Engineer: The target is the ribonuclease VapC: MYLLDTNVISELRKPQADANVVSWAKSVIAPRLYISAITLKELETGVLRMERRDPAQGKLLRSWLTRHVMPAFEARILPVDAAVALRCASLHVPDQANQSDALIAATALVHGLTVVTRNVGDFQSSGVALINPWEQ

The starting design is a 94-residue minibinder: MSERERDLRIAEELAEIARLIVERGTEDSGAILYFLLGEISEKVELTEEQMEAIRKFLEKYGEKAFESAEIMIAIFGGDPEELRAMKRLAEKVR

Predicted complex (target, then binder):
């Protein structure tokens, strides 16, 4: 069971995605894939920014988010609830972590998921299970 | 505005995006463009200029772009017919 970070989803959207990421994606099935509500917020933020910067590309991203991502993950978008919030607090003590990364890590810890990300270093102090599909 | 007129406008907009992606070398939405182009190509006949834009897009990004689009359908869901429409379009512009 996997919790996808935003950078994995963004990579798979590219016309020439990294070969290792594609190979990893072929090895999994959709029902085992989850995203955090924080990842959904990051995707929406990216779409909103693209719609302002480049309306033509923004229309593509908006269509993808509403027609593909949201329906595909409908039951597999994990909320930031009380359990996640309490776990996230433990990741900020003794040393403050990045807020978004800590919430994603906490979501994965609460649900027993592996975080899939390019930036494993951002998550290593949390003790969460990690996969970097860009590397073997 | 008729449904056909709307679809013709969408086809031109998507062709322009294909040209921009080739020109800029963007990393963002190329695989998504494949689904939308495949879908619209089944609703309206593409002009020669639109087909040329699509062909140049495919020449630059090639087989990896199809692989990424297949993975996007498999992971994010979608109608398998979208993938087949995309493949038919690729043969048509080849």
């Amino acid at each position: 069971m996997y919790l996808l970070d935003t950078n994995v989803i963004s990579e798979l959207r590219k016309p020439q995605a990294d070969a290792n990421v594609v190979s990893w994606a072929k090895s999994v099935i959709a029902p085992r894939l989850y995203i955090s509500a924080i990842t959904l917020k990051e995707l929406e933020t990216g779409v909103l920014r693209m719609e302002r910067r480049d309306p033509a590309q923004g229309k593509l991203l908006r269509s993808w988010l509403t027609r593909h991502v949201m329906p595909a993950f409908e039951a597999r978008i994990l909320p930031v609830d009380a359990a996640v919030a309490l776990r996230c607090a433990s990741l900020h003590v003794p040393d403050q972590a990045n807020q978004s990364d800590a919430l994603i890590a906490a979501t994965a810890l609460v649900h027993g998921l592996t975080v899939v990300t390019r930036n494993v270093g951002d998550f290593q102090s949390s003790g969460v299970a990690l996969i970097n599909p860009w590397e073997q | 505005m008729s449904e056909r007129e709307r679809d013709l406008r969408i086809a031109e907009e998507l062709a322009e995006i294909a040209r921009l992606i080739v020109e800029r070398g963007t990393e963002d939405s190329g695989a998504i463009l494949y689904f939308l182009l495949g879908e619209i190509s089944e609703k309206v006949e593409l002009t020669e200029e639109q087909m040329e834009a699509i062909r140049k897009f495919l020449e630059k990004y090639g087989e990896k772009a199809f692989e990424s689009a297949e993975i996007m359908i498999a992971i994010f869901g979608g109608d398998p017919e979208e993938l087949r429409a995309m493949k038919r379009l690729a043969e048509k512009v080849r």

What is the site like?

Analyst: It is mostly helical. The target offers hydrophobic side chains such as Ile9, Leu12, Leu60, Trp64 and Phe73, alongside the basic Arg13, Lys26, Lys59 and Arg67, the polar Gln57 and His68, and a loop carrying Lys14 and Pro15. Every structure and every effect on binding here comes from computation, not experiment.

Engineer: Call the best design so far the template, beginning with the starting sequence. Does the Ile32Tyr + Phe76Thr mutant outperform it at binding?

Analyst: No, it is predicted to underperform. Binder position 32, in helix 2, gains a bulky aromatic ring, while position 76, in helix 3, trades one for a small polar group. Neither design can be placed reliably on the target, so contacts cannot explain the result.

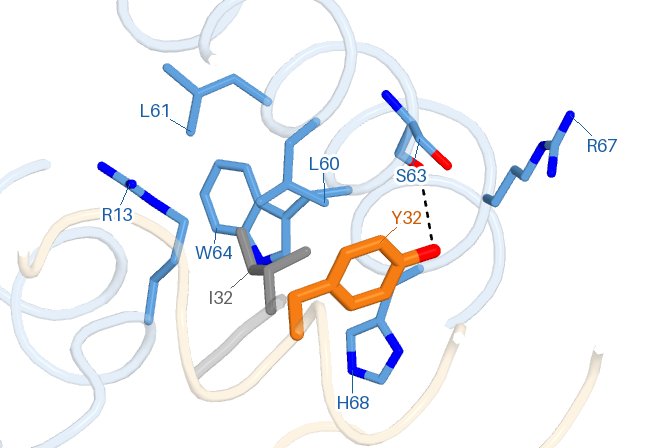
Ile32Tyr near target Arg13, Leu60 and Trp64, with the old side chain gray, the new one orange and target residues blue. The close-ups each come from a single predicted structure, whose polar contacts are dashed; only those that persist from model to model count as bonds in the text.

Engineer: Does Ile32Leu + Glu67Trp leave binding intact?

Analyst: No, it impairs predicted binding. Leucine moves the side-chain branch at binder position 32, and tryptophan replaces an acid in helix 3. The binder's placement remains uncertain, and so does the cause.

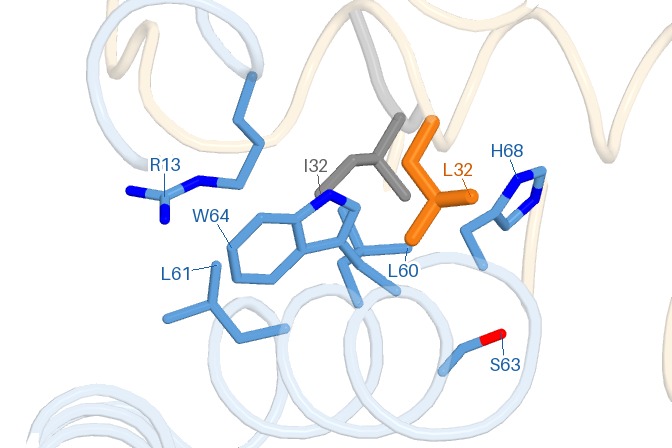
Ile32Leu beside target Arg13, Leu60 and Trp64.

Engineer: Choose one label for Glu13Phe + Leu14Ile: beneficial, detrimental or neutral.

Analyst: Detrimental, by prediction. Binder helix 1 swaps a negative charge for an aromatic ring and gains a branch close to the backbone next door. Losing an acid could matter against a basic site, but there is no dependable pose to support that inference.

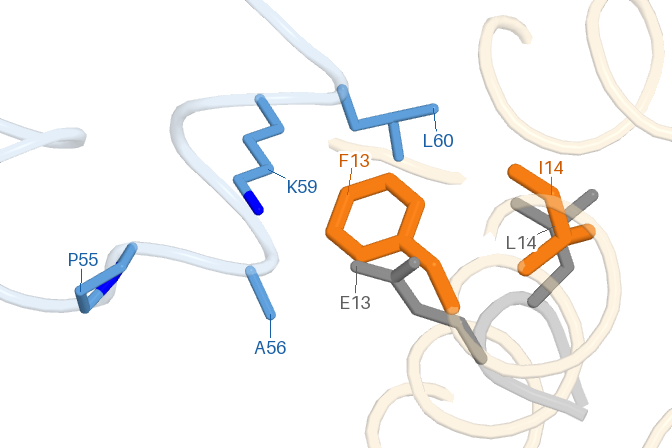
Glu13Phe + Leu14Ile with target Pro55, Ala56, Lys59 and Leu60.

Engineer: Does binding survive Ala31Ser + Ile75Gly intact?

Analyst: No, it is expected to weaken. The edits, in binder helices 2 and 3, both introduce poorer helix formers, and glycine also removes a hydrophobic side chain. Either could contribute, though the binding geometry is unresolved.

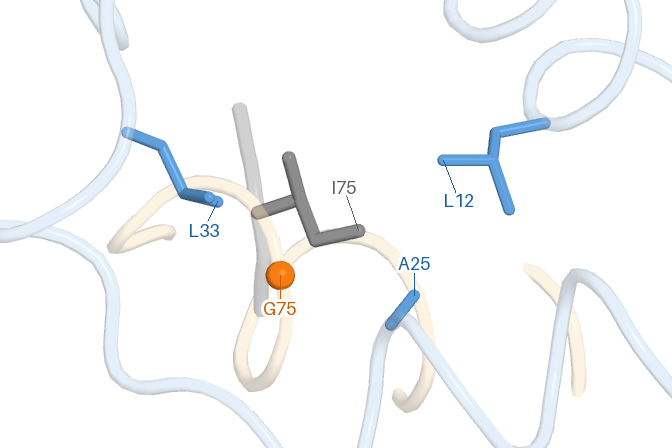
Ile75Gly near target Leu12, Ala25 and Leu33.

Engineer: Does Glu13Asn + Leu33Phe do anything to binding at all?

Analyst: Yes, it weakens it in the model. Binder helix 1 exchanges an acid for a neutral amide, and helix 2 takes a larger hydrophobic residue. There are no trustworthy contacts to say which matters.

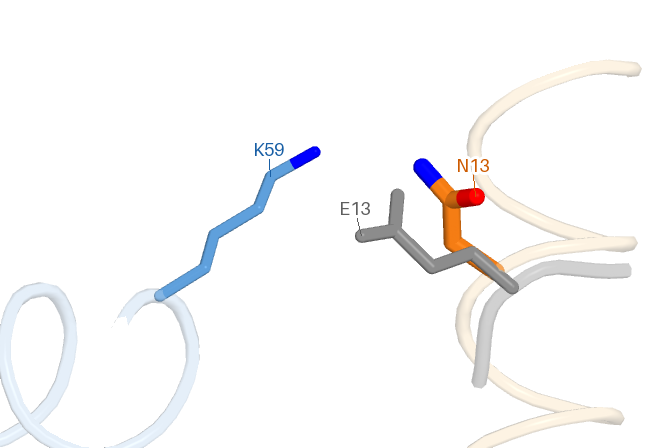
Glu13Asn beside target Lys59.

Engineer: What is your verdict on Tyr61His + Glu67Trp: a help, a hindrance or neither?

Analyst: A predicted hindrance. Both edits are in binder helix 3, and again the placement is unsettled. Both mutants carrying Trp67 fall behind, which casts suspicion on it, but each has a second edit.

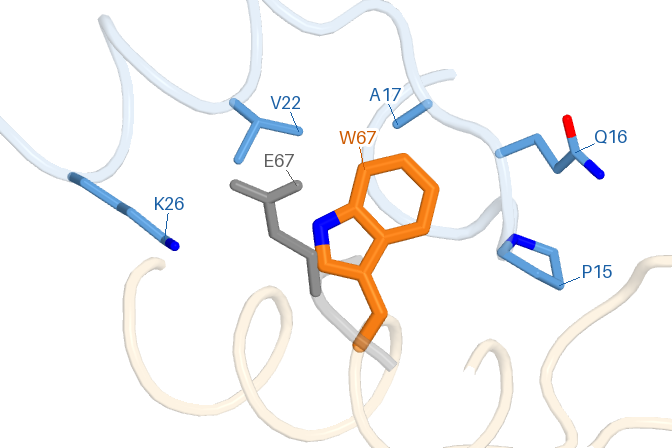
Glu67Trp near target Pro15, Gln16, Val22 and Lys26.

Engineer: Does Glu13Leu + Thr26Ile outperform the template?

Analyst: No, they are predicted to perform alike. Hydrophobic residues replace polar ones in binder helix 1 and the following loop, without settling the pose. Losing binder Glu13 therefore does not always bring a net cost.

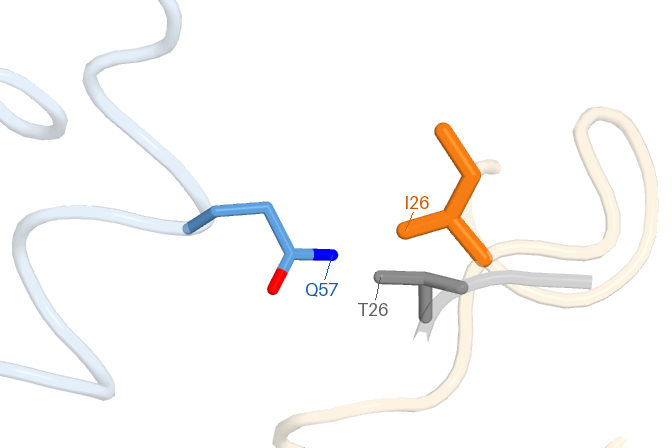
Thr26Ile with target Gln57.

Engineer: Does Ser29Phe + Phe76Ile leave binding intact?

Analyst: Yes, computed binding is essentially untouched. This mutant does have a defined pose: Phe29, in the binder's loop, lies against target Arg13, Met50, Gln57, Leu60 and Leu61, while binder Ile76 meets target His68 and Ala72. These plausible contacts bring no clear advantage, so the starting design remains the template.

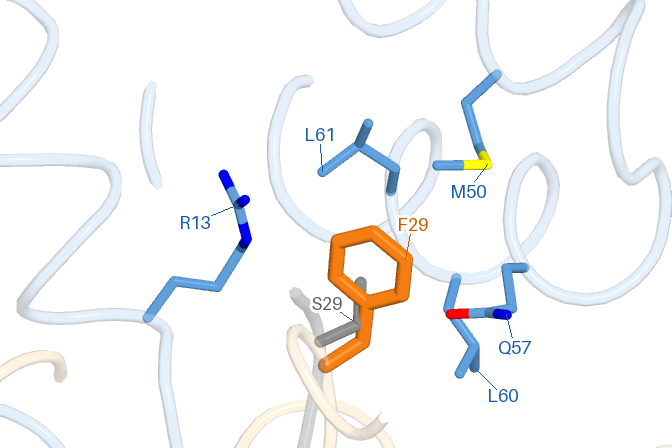
Ser29Phe among target Arg13, Met50, Gln57, Leu60 and Leu61.

Engineer: Which label fits Ile10Glu + Ser68Thr: beneficial, detrimental or neutral?

Analyst: Beneficial, according to the prediction. Glu10, in binder helix 1, forms a salt bridge with target Lys59, which isoleucine could not do. Thr68, in binder helix 3, rests against target Leu12 and Arg13 and hydrogen-bonds to the Lys14 backbone. Threonine keeps serine's hydroxyl and adds a methyl group for packing. Either edit could account for the gain, and the start offers no reliable contacts for comparison. Both carry forward in the new template.

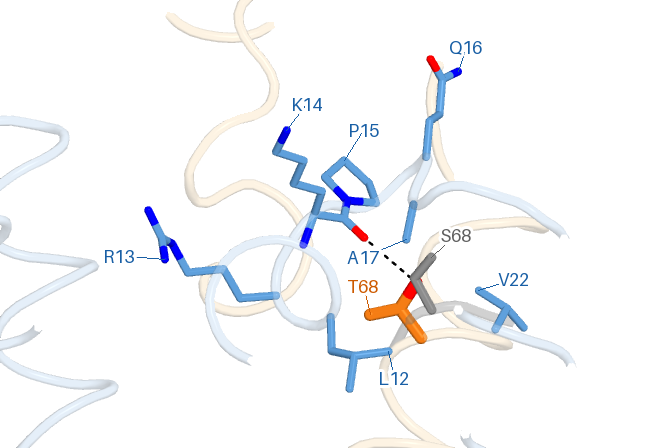
Ser68Thr beside target Leu12, Arg13, Lys14 and Pro15.

Engineer: Does binding survive Ser29Asn + Ile71Asp intact?

Analyst: Yes, and it is predicted to improve greatly. Binder Ser29 hydrogen-bonds to target Gln57 and touches Leu60. Asparagine's longer amide keeps both contacts and adds a hydrogen bond to target Arg13. In binder helix 3, Ile71 sits against target Val22, Ala25 and Lys26, whereas aspartate concentrates on that lysine and forms a salt bridge.

Elsewhere, binder Ile75 and Phe76 both gain contact with target Leu12, and Ile75 with target Lys26. The losses are a backbone hydrogen bond between binder Asp28 and target Arg13, and the contacts of binder Ile32 and Tyr61 with target Leu61 and Pro15, respectively. Better polar pairing and the new helix 3 packing seem to outweigh these, though neither edit is isolated. This mutant becomes the template.

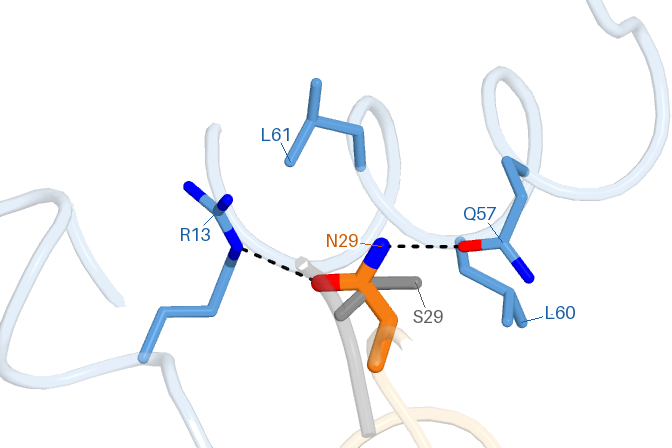
Ser29Asn with target Arg13, Gln57, Leu60 and Leu61.

Engineer: Does Glu27Pro + Gly30Ile do anything to binding?

Analyst: Yes, it strengthens modelled binding. Glu27, in the binder's loop, leans on target Pro15, which the replacement proline only grazes. Ile30, in binder helix 2, takes up that contact, where glycine has no steady partner, and binder Asp28 now meets target Lys14. A hydrophobic partner for the target's proline and a stiffer binder backbone may both contribute. Both edits join the template.

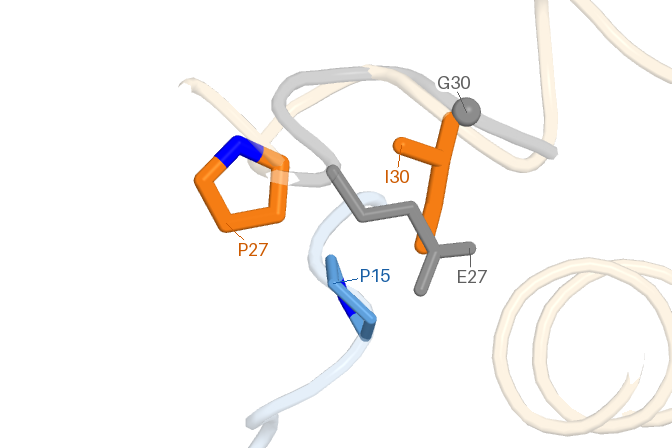
Glu27Pro + Gly30Ile beside target Pro15.

Engineer: Is Asn29Thr + Ile75Asp a help, a hindrance or neither?

Analyst: A large hindrance, as predicted. Binder Thr29 still hydrogen-bonds to target Gln57 and touches Leu60, adding Leu61, but the bond to target Arg13 is gone. Binder Ile75 nestles against target Leu12, Ala25 and Lys26, while aspartate only skims them. The lost hydrogen bond and a charge facing a largely nonpolar patch are both likely costs.

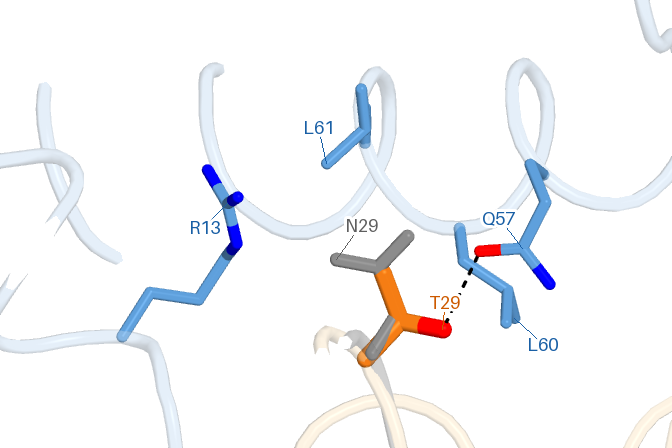
Asn29Thr near target Arg13, Gln57, Leu60 and Leu61.

Engineer: Does Asp28Asn + Glu39Phe outperform the template?

Analyst: No, it is predicted to underperform by a wide margin. Glu39, in binder helix 2, forms a salt bridge with target Arg67, and phenylalanine keeps contact without the charge pairing. Binder residue 28 leaves target Lys14 and only brushes Gln57.

Other contacts shift too. Binder Glu10 trades its bridge to target Lys59 for a hydrogen bond to Ser63, and binder Leu14 gains contact with both. Binder Ile17 loses target Leu60, and binder Asn29 loses its bond to target Gln57. Removing two acids plausibly unsettles the fit against this basic surface.

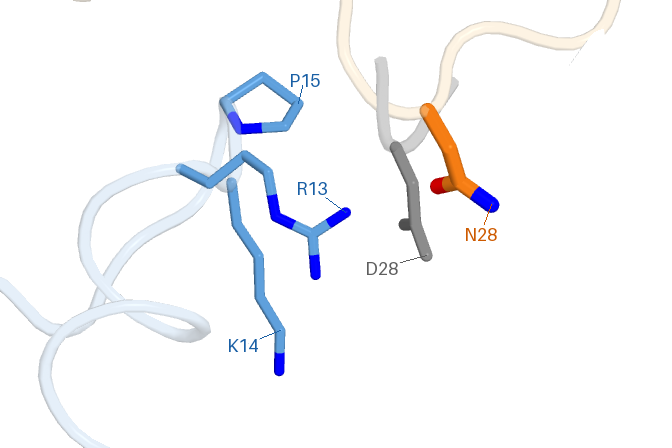
Asp28Asn with target Arg13, Lys14 and Pro15.

Engineer: Does Ile32Leu + Ile75Gln leave binding intact?

Analyst: No, it impairs computed binding. At binder position 32, leucine meets the same target residues as isoleucine: Arg13, Leu60 and Trp64. Binder Gln75, however, keeps only target Ala25, losing Leu12 and Lys26. That suggests position 75 needs a hydrophobic side chain, although a subtler misfit at 32 remains possible.

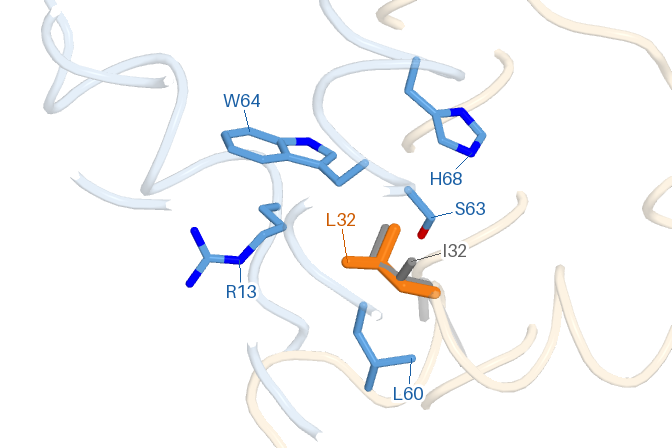
Ile32Leu among target Arg13, Leu60, Trp64 and His68.

Engineer: Choose a label for Ile17Leu + Glu39Gln: beneficial, detrimental or neutral.

Analyst: Strongly detrimental, in the prediction. Leu17, in binder helix 1, retains isoleucine's contacts with target Ala56, Lys59 and Leu60. Binder Gln39 loses the salt bridge to target Arg67 and finds no lasting partner. Glutamine is about glutamate's size, so the missing charge is the likeliest cause. That also fits the Phe39 mutant, though neither substitution appears alone.

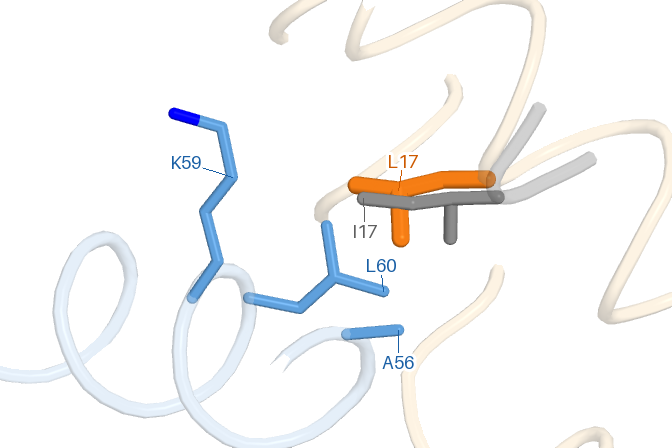
Ile17Leu beside target Ala56, Lys59 and Leu60.

Engineer: Does binding survive Asp28Asn + Phe35Val intact?

Analyst: No, it is expected to weaken. Phe35, in binder helix 2, lies against target His68, which the shorter valine scarcely reaches, and binder Met72 loses that histidine too. Binder residue 28 exchanges contact with target Lys14 for a backbone hydrogen bond with target Gln57. Binder Glu82 gains a salt bridge to target Arg67 and a hydrogen bond to His68, apparently too little to compensate.

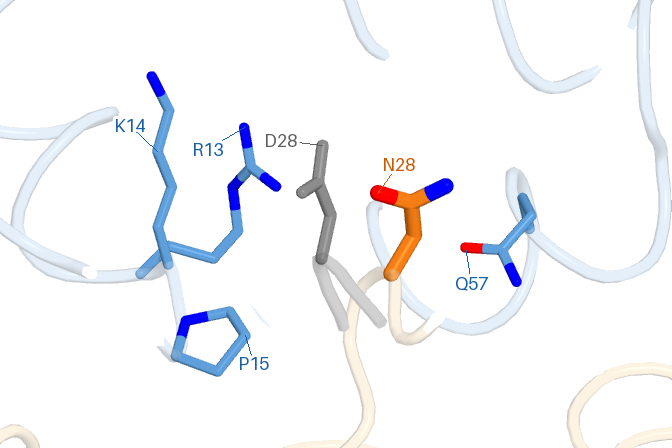
Asp28Asn near target Arg13, Lys14, Pro15 and Gln57.

Engineer: Does Pro27Trp + Asn29Phe affect binding at all?

Analyst: Yes, it weakens predicted binding. Binder Trp27 reaches target Pro15 and Gln16, more than proline does, and binder Phe29 spreads over target Arg13, Gln57, Leu60 and Leu61. But asparagine's hydrogen bonds disappear, and binder Asp28 loses target Lys14. Aromatic bulk at 29 seems tolerable in place of serine, as in the earlier mutant, but a poor exchange for those bonds.

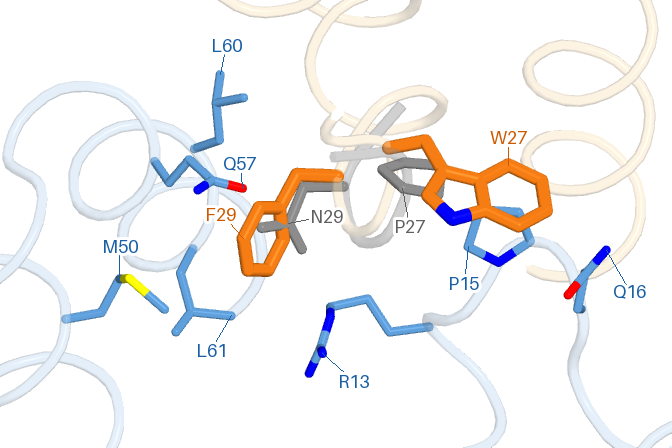
Pro27Trp + Asn29Phe with target Arg13, Pro15, Gln16, Gln57 and Leu60.

Engineer: Which design is best overall?

Analyst: The template carrying Ile10Glu + Glu27Pro + Ser29Asn + Gly30Ile + Ser68Thr + Ile71Asp. It is predicted to bind far better than the start, with a confidently modelled interface. Its sequence is: MSERERDLREAEELAEIARLIVERGTPDNIAILYFLLGEISEKVELTEEQMEAIRKFLEKYGEKAFETAEDMIAIFGGDPEELRAMKRLAEKVR

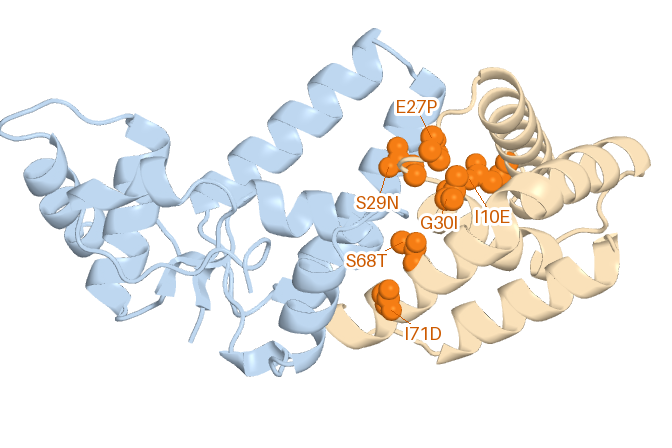
The whole final complex, with the target pale blue, the binder pale orange and side chains that differ from the start as orange spheres.

Engineer: What does this target want from a binder?

Analyst: The predictions favor acids facing its basic residues: binder Glu10 and Glu13 at target Lys59, binder Glu39 at target Arg67, and binder Asp71 at target Lys26. At binder position 29 they favor an amide that hydrogen-bonds to both target Arg13 and Gln57.

They also favor hydrophobic side chains alongside those pairs. Binder Ile17, Ile32 and Leu33 gather around target Leu60, while binder Phe35 and Met72 cover target His68. Binder Ile75 and Phe76 share target Leu12, with the ring also reaching target Ile9, Ala72 and Phe73. Binder Ile30 meets target Pro15, as does binder Thr68 in the final model.

Because the edits come in pairs, single-position lessons are inferences. On the binder, the predictions argue against neutralizing Glu39, making position 75 polar, shrinking Phe35, or giving up Asn29's hydrogen bonds for extra bulk.